The target is a UPF0113 domain-containing protein from Staphylothermus: MSIKHKLKISFGKLSRKHKDSLFSYVRNILGVDPIKYLSNDLYYVCLNRNCFISNGAGKYYRLTMLYKGVWIGVIIDNKPYLSPEIYEKIYHDIGTYRAAIIVGEKGVKNFLYGNDVLEQSIIAEYPPLDQPVAVIDNLDGKVIGVAKRWDVRGKIYRNIYDLGIFLRIWG

The starting binder is a nanobody, with residues numbered sequentially along each chain: QVQLQESGGGLVQAGGSLRLSCAASGNLSSLYFVGWYRQAPGKEREFVAAILSYDITLYADSVKGRFTISRDNAKNTVYLQMNSLKPEDTAVYYCASDFGRYWGQGTQVTVSS

Every structure and binding effect here is computed rather than measured at the bench.

## Candidate 1

Q: Suppose the binder gains p.Ser29Asn, p.Leu52Tyr and p.Arg101Lys. What happens to binding?

A: Probably little changes, so the starting design remains the reference, the best so far. In CDR2, Tyr52 trades the target's Leu163 and Leu167 for Leu112, Ile144 and a hydrogen bond to Asp137. In CDR3, Lys101 loses arginine's salt bridge to target Glu85, while CDR1's Asn29 keeps a backbone bond to target Lys142. Gains and losses may cancel.

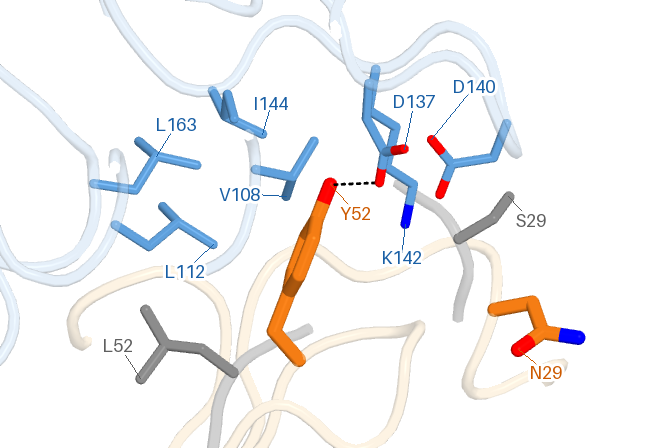
Changes p.Leu52Tyr and p.Ser29Asn near target Leu112, Asp137 and Lys142, with old side chains gray, new ones orange and target residues blue. Here and below, any dashes link polar atoms that lie close in one sampled model; a bond that most other predictions lack is treated as absent in the text.

## Candidate 2

Q: Does p.Arg101Leu make the binder less sticky?

A: Yes, far less in the prediction, and it is dropped. Arg101 rests on the target's Tyr67, bonds to the Gly69 backbone and pairs with Glu85. Leucine can make neither polar link, and no reliable bound structure emerges. Since lysine passes in the previous combination, positive charge may matter here.

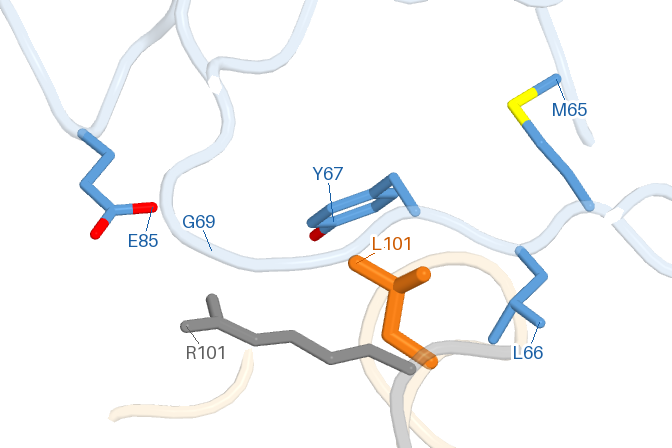
Change p.Arg101Leu, overlaid on the reference pose, near target Tyr67, Gly69 and Glu85.

## Candidate 3

Q: Is a binder with p.Ser30Asn, p.Tyr32Phe and p.Ile56Met tighter or looser than the reference?

A: Much looser, as modelled, so the reference stays. Phenylalanine lacks the hydroxyl with which Tyr32 can bond to the target's Glu85 backbone. Ile56 normally lies against target Leu112 and Tyr113, while Ser30 only grazes the target. Without a trustworthy pose, no single change can be blamed.

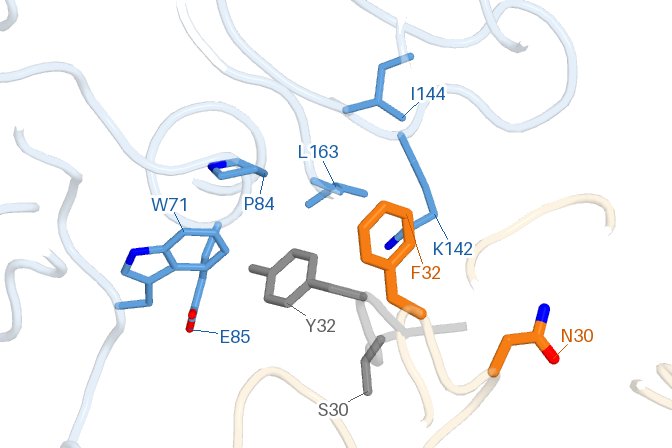
Changes p.Tyr32Phe and p.Ser30Asn, overlaid on the reference pose, near target Pro84, Glu85 and Lys142.

## Candidate 4

Q: What if we introduce p.Leu52His and p.Phe99Trp?

A: Binding probably weakens, and the pair is discarded. Binder Leu52 and Phe99 cover a greasy target patch that includes Leu163, Phe166 and Leu167. Histidine's polarity or tryptophan's bulk might suit it poorly, but the placement is too uncertain to tell.

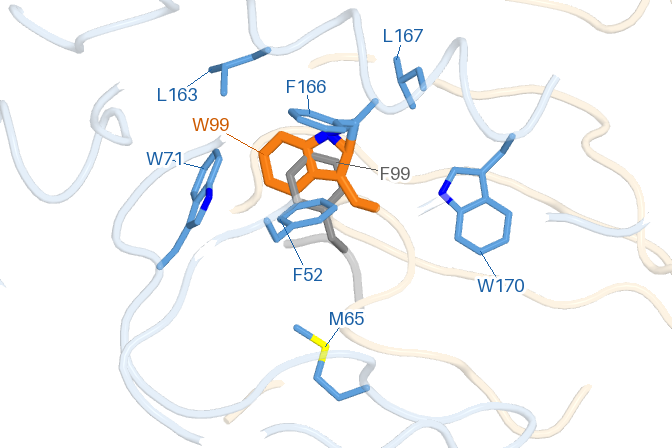
Change p.Phe99Trp near target Phe52, Trp71, Phe166 and Leu167.

## Candidate 5

Q: Do p.Ser29Ala, p.Phe33Tyr and p.Phe99Gly reduce stickiness?

A: Yes, a steep drop is predicted, so none is kept. Glycine removes the ring touching target Trp71 and Phe166, and Tyr33 adds a hydroxyl to a ring that meets target Leu167. Lost hydrophobic cover is a plausible cause, though the model finds no dependable pose.

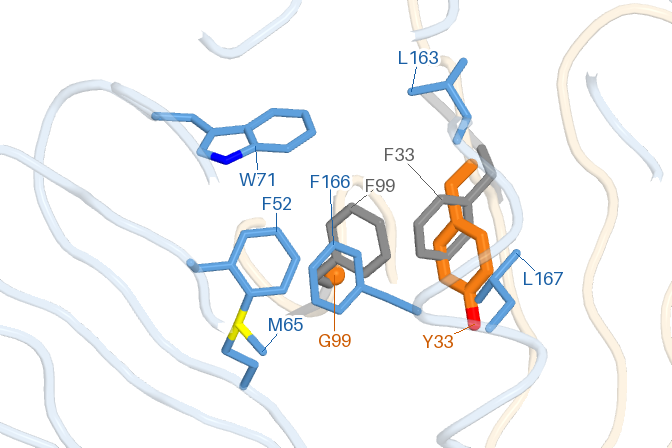
Changes p.Phe99Gly and p.Phe33Tyr, overlaid on the reference pose, near target Trp71, Phe166 and Leu167.

## Candidate 6

Q: Does p.Leu58Lys give a tighter or a looser binder?

A: Tighter, by prediction, and it becomes the reference. In CDR2, Leu58 touches the target's Leu167 and Arg168; lysine keeps only Leu167, which binder Ala50 stops touching. These contacts do not explain the gain.

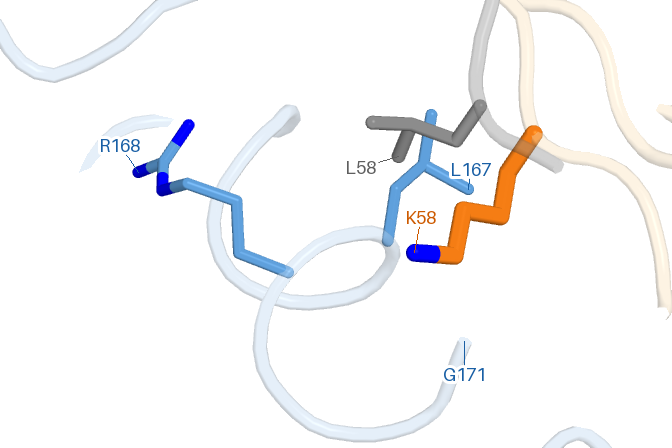
Change p.Leu58Lys near target Leu167, Arg168 and Gly171.

## Candidate 7

Q: Suppose we add p.Ser53Ala, p.Gly100Pro and p.Arg101Glu. How does binding respond?

A: It likely weakens, leaving the reference in place. Ala53 stays marginal and Pro100 reaches target Tyr67, but Glu101 loses arginine's links to target Gly69 and Glu85, and the binder shifts. Reversing the charge near an acidic residue may be the main cost.

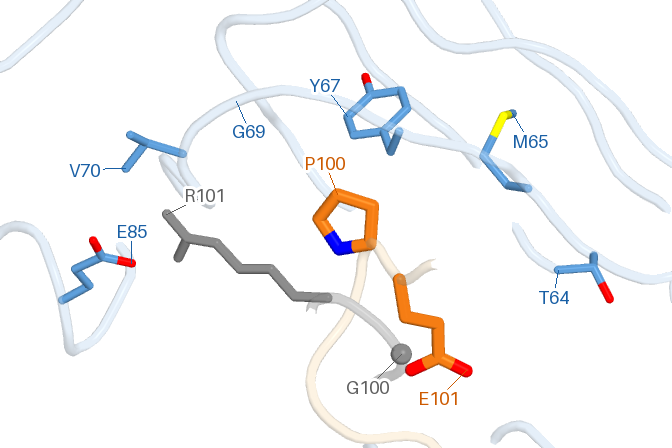
Changes p.Arg101Glu and p.Gly100Pro near target Tyr67, Gly69 and Glu85.

## Candidate 8

Q: With p.Asp98Leu, p.Gly100Thr and p.Tyr102Phe in CDR3, is the binder less sticky?

A: Yes, in the model, and all are set aside. Unlike aspartate, Leu98 settles against the target's Trp71 and Phe166, while the other two barely reach the target. Meanwhile, binder Tyr32 loses target Trp71, Pro84 and its bond to Glu85, which may outweigh the new packing.

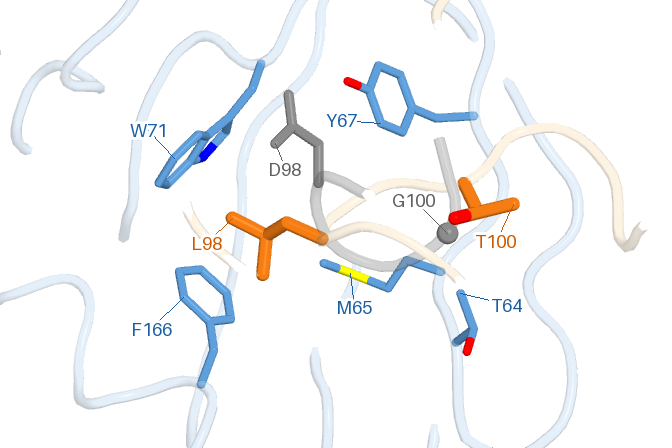
Changes p.Asp98Leu and p.Gly100Thr near target Thr64, Trp71 and Phe166.

## Candidate 9

Q: Against the reference, is p.Tyr54Gly tighter or looser?

A: Far looser in the calculation, so Tyr54 stays. This CDR2 tyrosine lies against the target's Glu105 and Val108 and hydrogen-bonds to Asp137. Glycine gives all that up, suggesting that the side chain is an anchor.

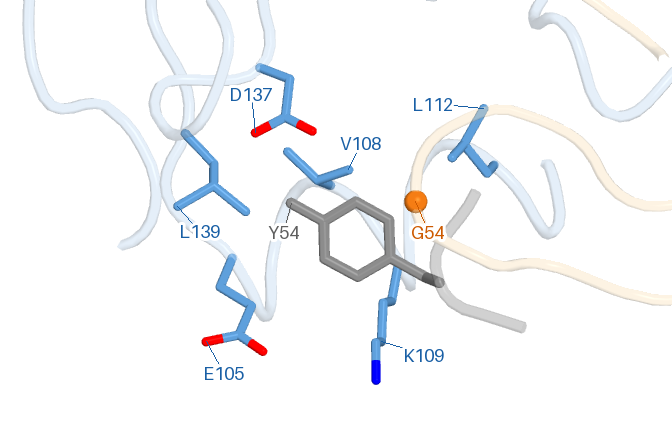
Change p.Tyr54Gly near target Glu105, Val108 and Asp137.

## Candidate 10

Q: What would p.Ser29Thr and p.Asp98Tyr do to binding?

A: They would probably weaken it, and neither is retained. Position 29 still only brushes the target. Tyr98 gains target Trp71, but binder Tyr32 loses the same contacts as with Leu98. A larger residue at 98 seems to compete with Tyr32.

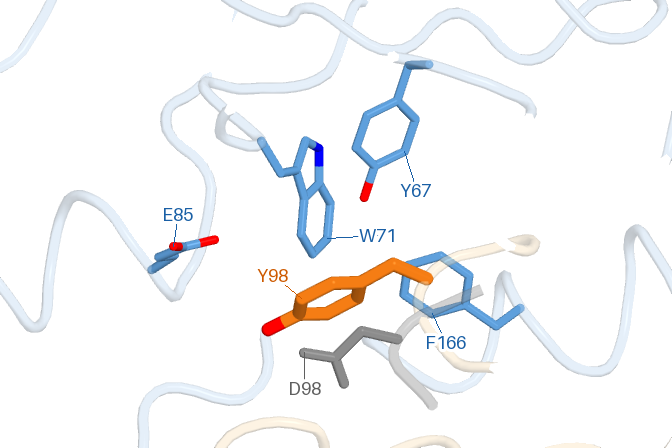
Change p.Asp98Tyr near target Tyr67, Trp71 and Glu85.

## Candidate 11

Q: Do p.Ser53Arg and p.Phe99Leu leave the binder less sticky?

A: No, it is predicted to be stickier, and becomes the reference. Where serine barely reaches target Leu112, Arg53 packs against it and forms salt bridges with target Asp137 and Asp140. Leu99 stays on the target's Phe52 and Phe166, swapping Trp71 for Leu66. The charge pairing is an appealing explanation, but neither change is tested alone.

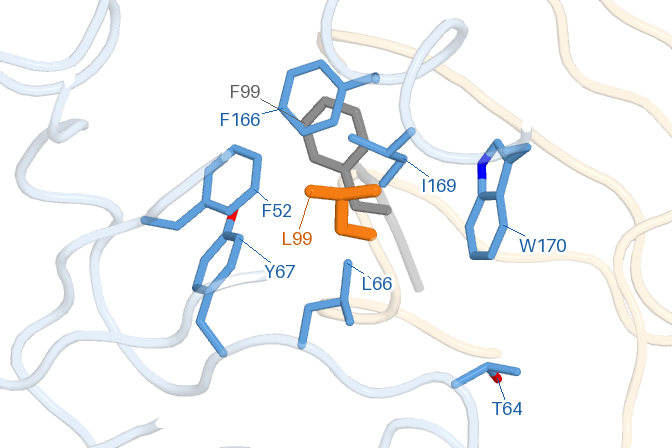
Change p.Phe99Leu near target Phe52, Leu66 and Phe166.

## Candidate 12

Q: Is binding tighter or looser with p.Ser29Leu, p.Leu31Phe and p.Ile56Val?

A: Much tighter, as computed, making this the new reference. Leu29 and Phe31 only skim the target. The shorter Val56 keeps target Leu112 and Tyr113, adds Lys109 and releases Leu167. The binder shifts, bringing its Phe33 and Phe47 onto that leucine and letting Tyr37 bond to the leucine's backbone. This reseating may explain the gain, though credit belongs to the set.

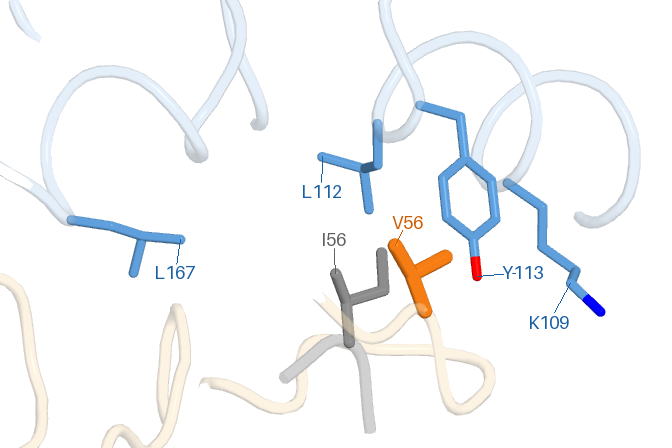
Change p.Ile56Val near target Lys109, Leu112, Tyr113 and Leu167.

## Candidate 13

Q: Suppose p.Tyr32Ala and p.Val56Trp come next. What happens?

A: Binding likely falls sharply, and both are rejected. In the reference, Tyr32 touches the target's Pro84 and Glu85 and now hydrogen-bonds to Glu88; alanine loses these contacts. Trp56 holds only target Tyr113, and the binder moves. Either the missing ring or the added bulk could be responsible.

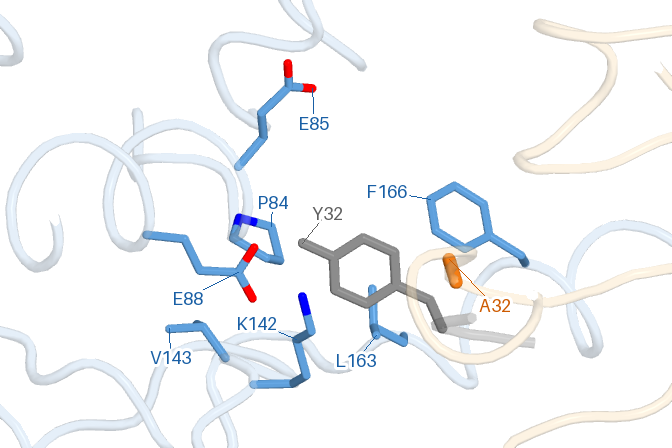
Change p.Tyr32Ala near target Pro84, Glu85 and Glu88.

## Candidate 14

Q: Does p.Tyr54Phe make the binder less sticky?

A: Yes, the predicted loss is large, so tyrosine remains. The ring still touches the target's Glu105 and Val108, but without the hydroxyl, the bond to Asp137 disappears. The pose shifts, and binder Tyr32 loses its bond to target Glu88. Together with the glycine result, this suggests that a ring alone is not enough.

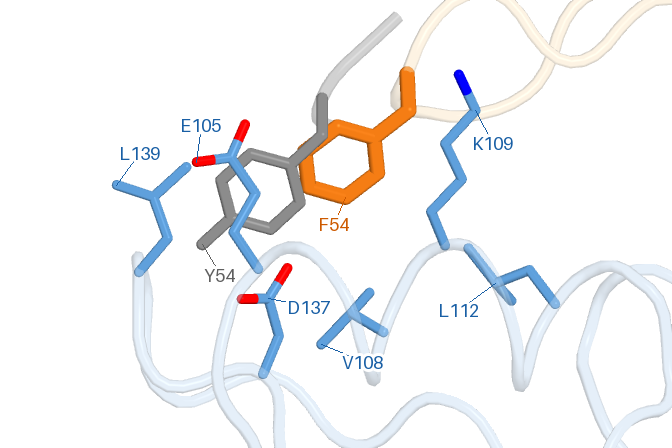
Change p.Tyr54Phe near target Glu105, Val108 and Asp137.

## Candidate 15

Q: Is the p.Val56Phe variant tighter or looser than the reference?

A: Far looser, the model predicts, and valine stays. Phenylalanine touches the same target residues, Lys109, Leu112 and Tyr113, yet the binder shifts and its framework Tyr37 loses target Leu167 and Trp170. Extra bulk here appears to unseat contacts elsewhere, consistent with the tryptophan candidate.

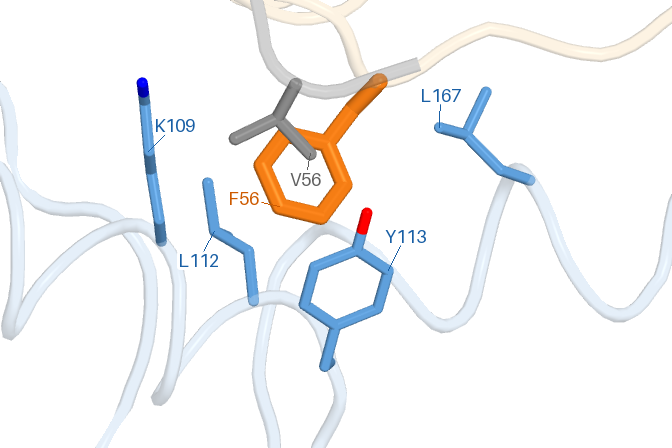
Change p.Val56Phe near target Lys109, Leu112 and Tyr113.

## Candidate 16

Q: What happens if we introduce p.Arg53Gly, p.Val56Ile and p.Gly100Leu?

A: Binding is expected to weaken greatly, so the reference stands. Gly53 forfeits the salt bridges to target Asp137 and Asp140. Ile56 regains target Leu167 and Leu100 meets Leu66 and Trp170, but the pose shifts and binder Tyr32 loses its bond to target Glu88. The added packing apparently cannot offset the lost polar contacts.

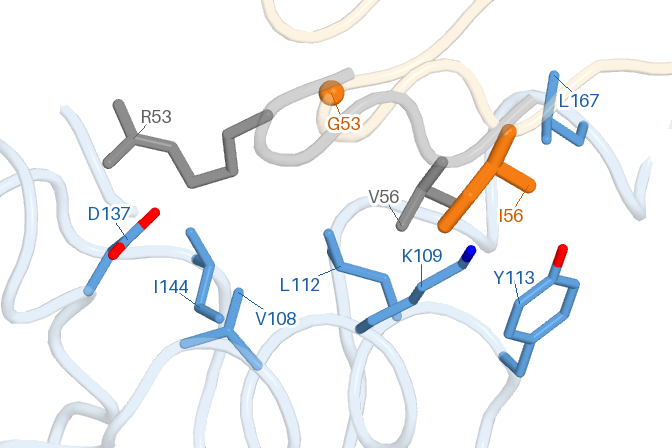
Changes p.Val56Ile and p.Arg53Gly near target Leu112, Tyr113, Asp137 and Leu167.

## What this target wants

Candidate 12 is the best overall, with a confidently modelled interface and far better predicted binding than the start. It carries p.Ser29Leu, p.Leu31Phe, p.Ser53Arg, p.Ile56Val, p.Leu58Lys and p.Phe99Leu.

Its sequence is: QVQLQESGGGLVQAGGSLRLSCAASGNLLSFYFVGWYRQAPGKEREFVAAILRYDVTKYADSVKGRFTISRDNAKNTVYLQMNSLKPEDTAVYYCASDLGRYWGQGTQVTVSS

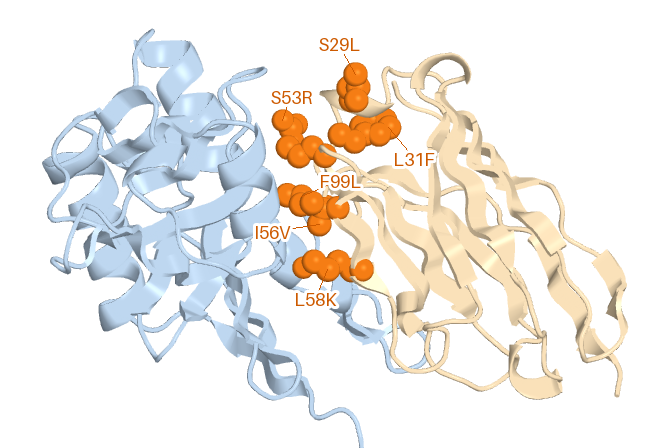
The final complex, with the target pale blue, the binder pale orange and side chains that differ from the start as orange spheres.

The predictions favor a binder that answers the target's acidic residues with specific polar partners. Single changes support Tyr54, hydroxyl included, at target Asp137, and Arg101 at target Glu85. Combined changes point to Arg53 at target Asp137 and Asp140, and Tyr32 at target Glu88.

They also favor hydrophobic cover for target Leu163, Phe166 and Leu167, supplied by binder Phe33, Phe47, Leu52 and Leu99, with a compact valine at binder position 56. Lysine is preferred to leucine at 58, for unclear reasons.

Avoid stripping those polar groups, putting an aromatic ring at binder position 56, or enlarging 98 at Tyr32's expense. In these models, a new contact is often a poor trade when it displaces an established one.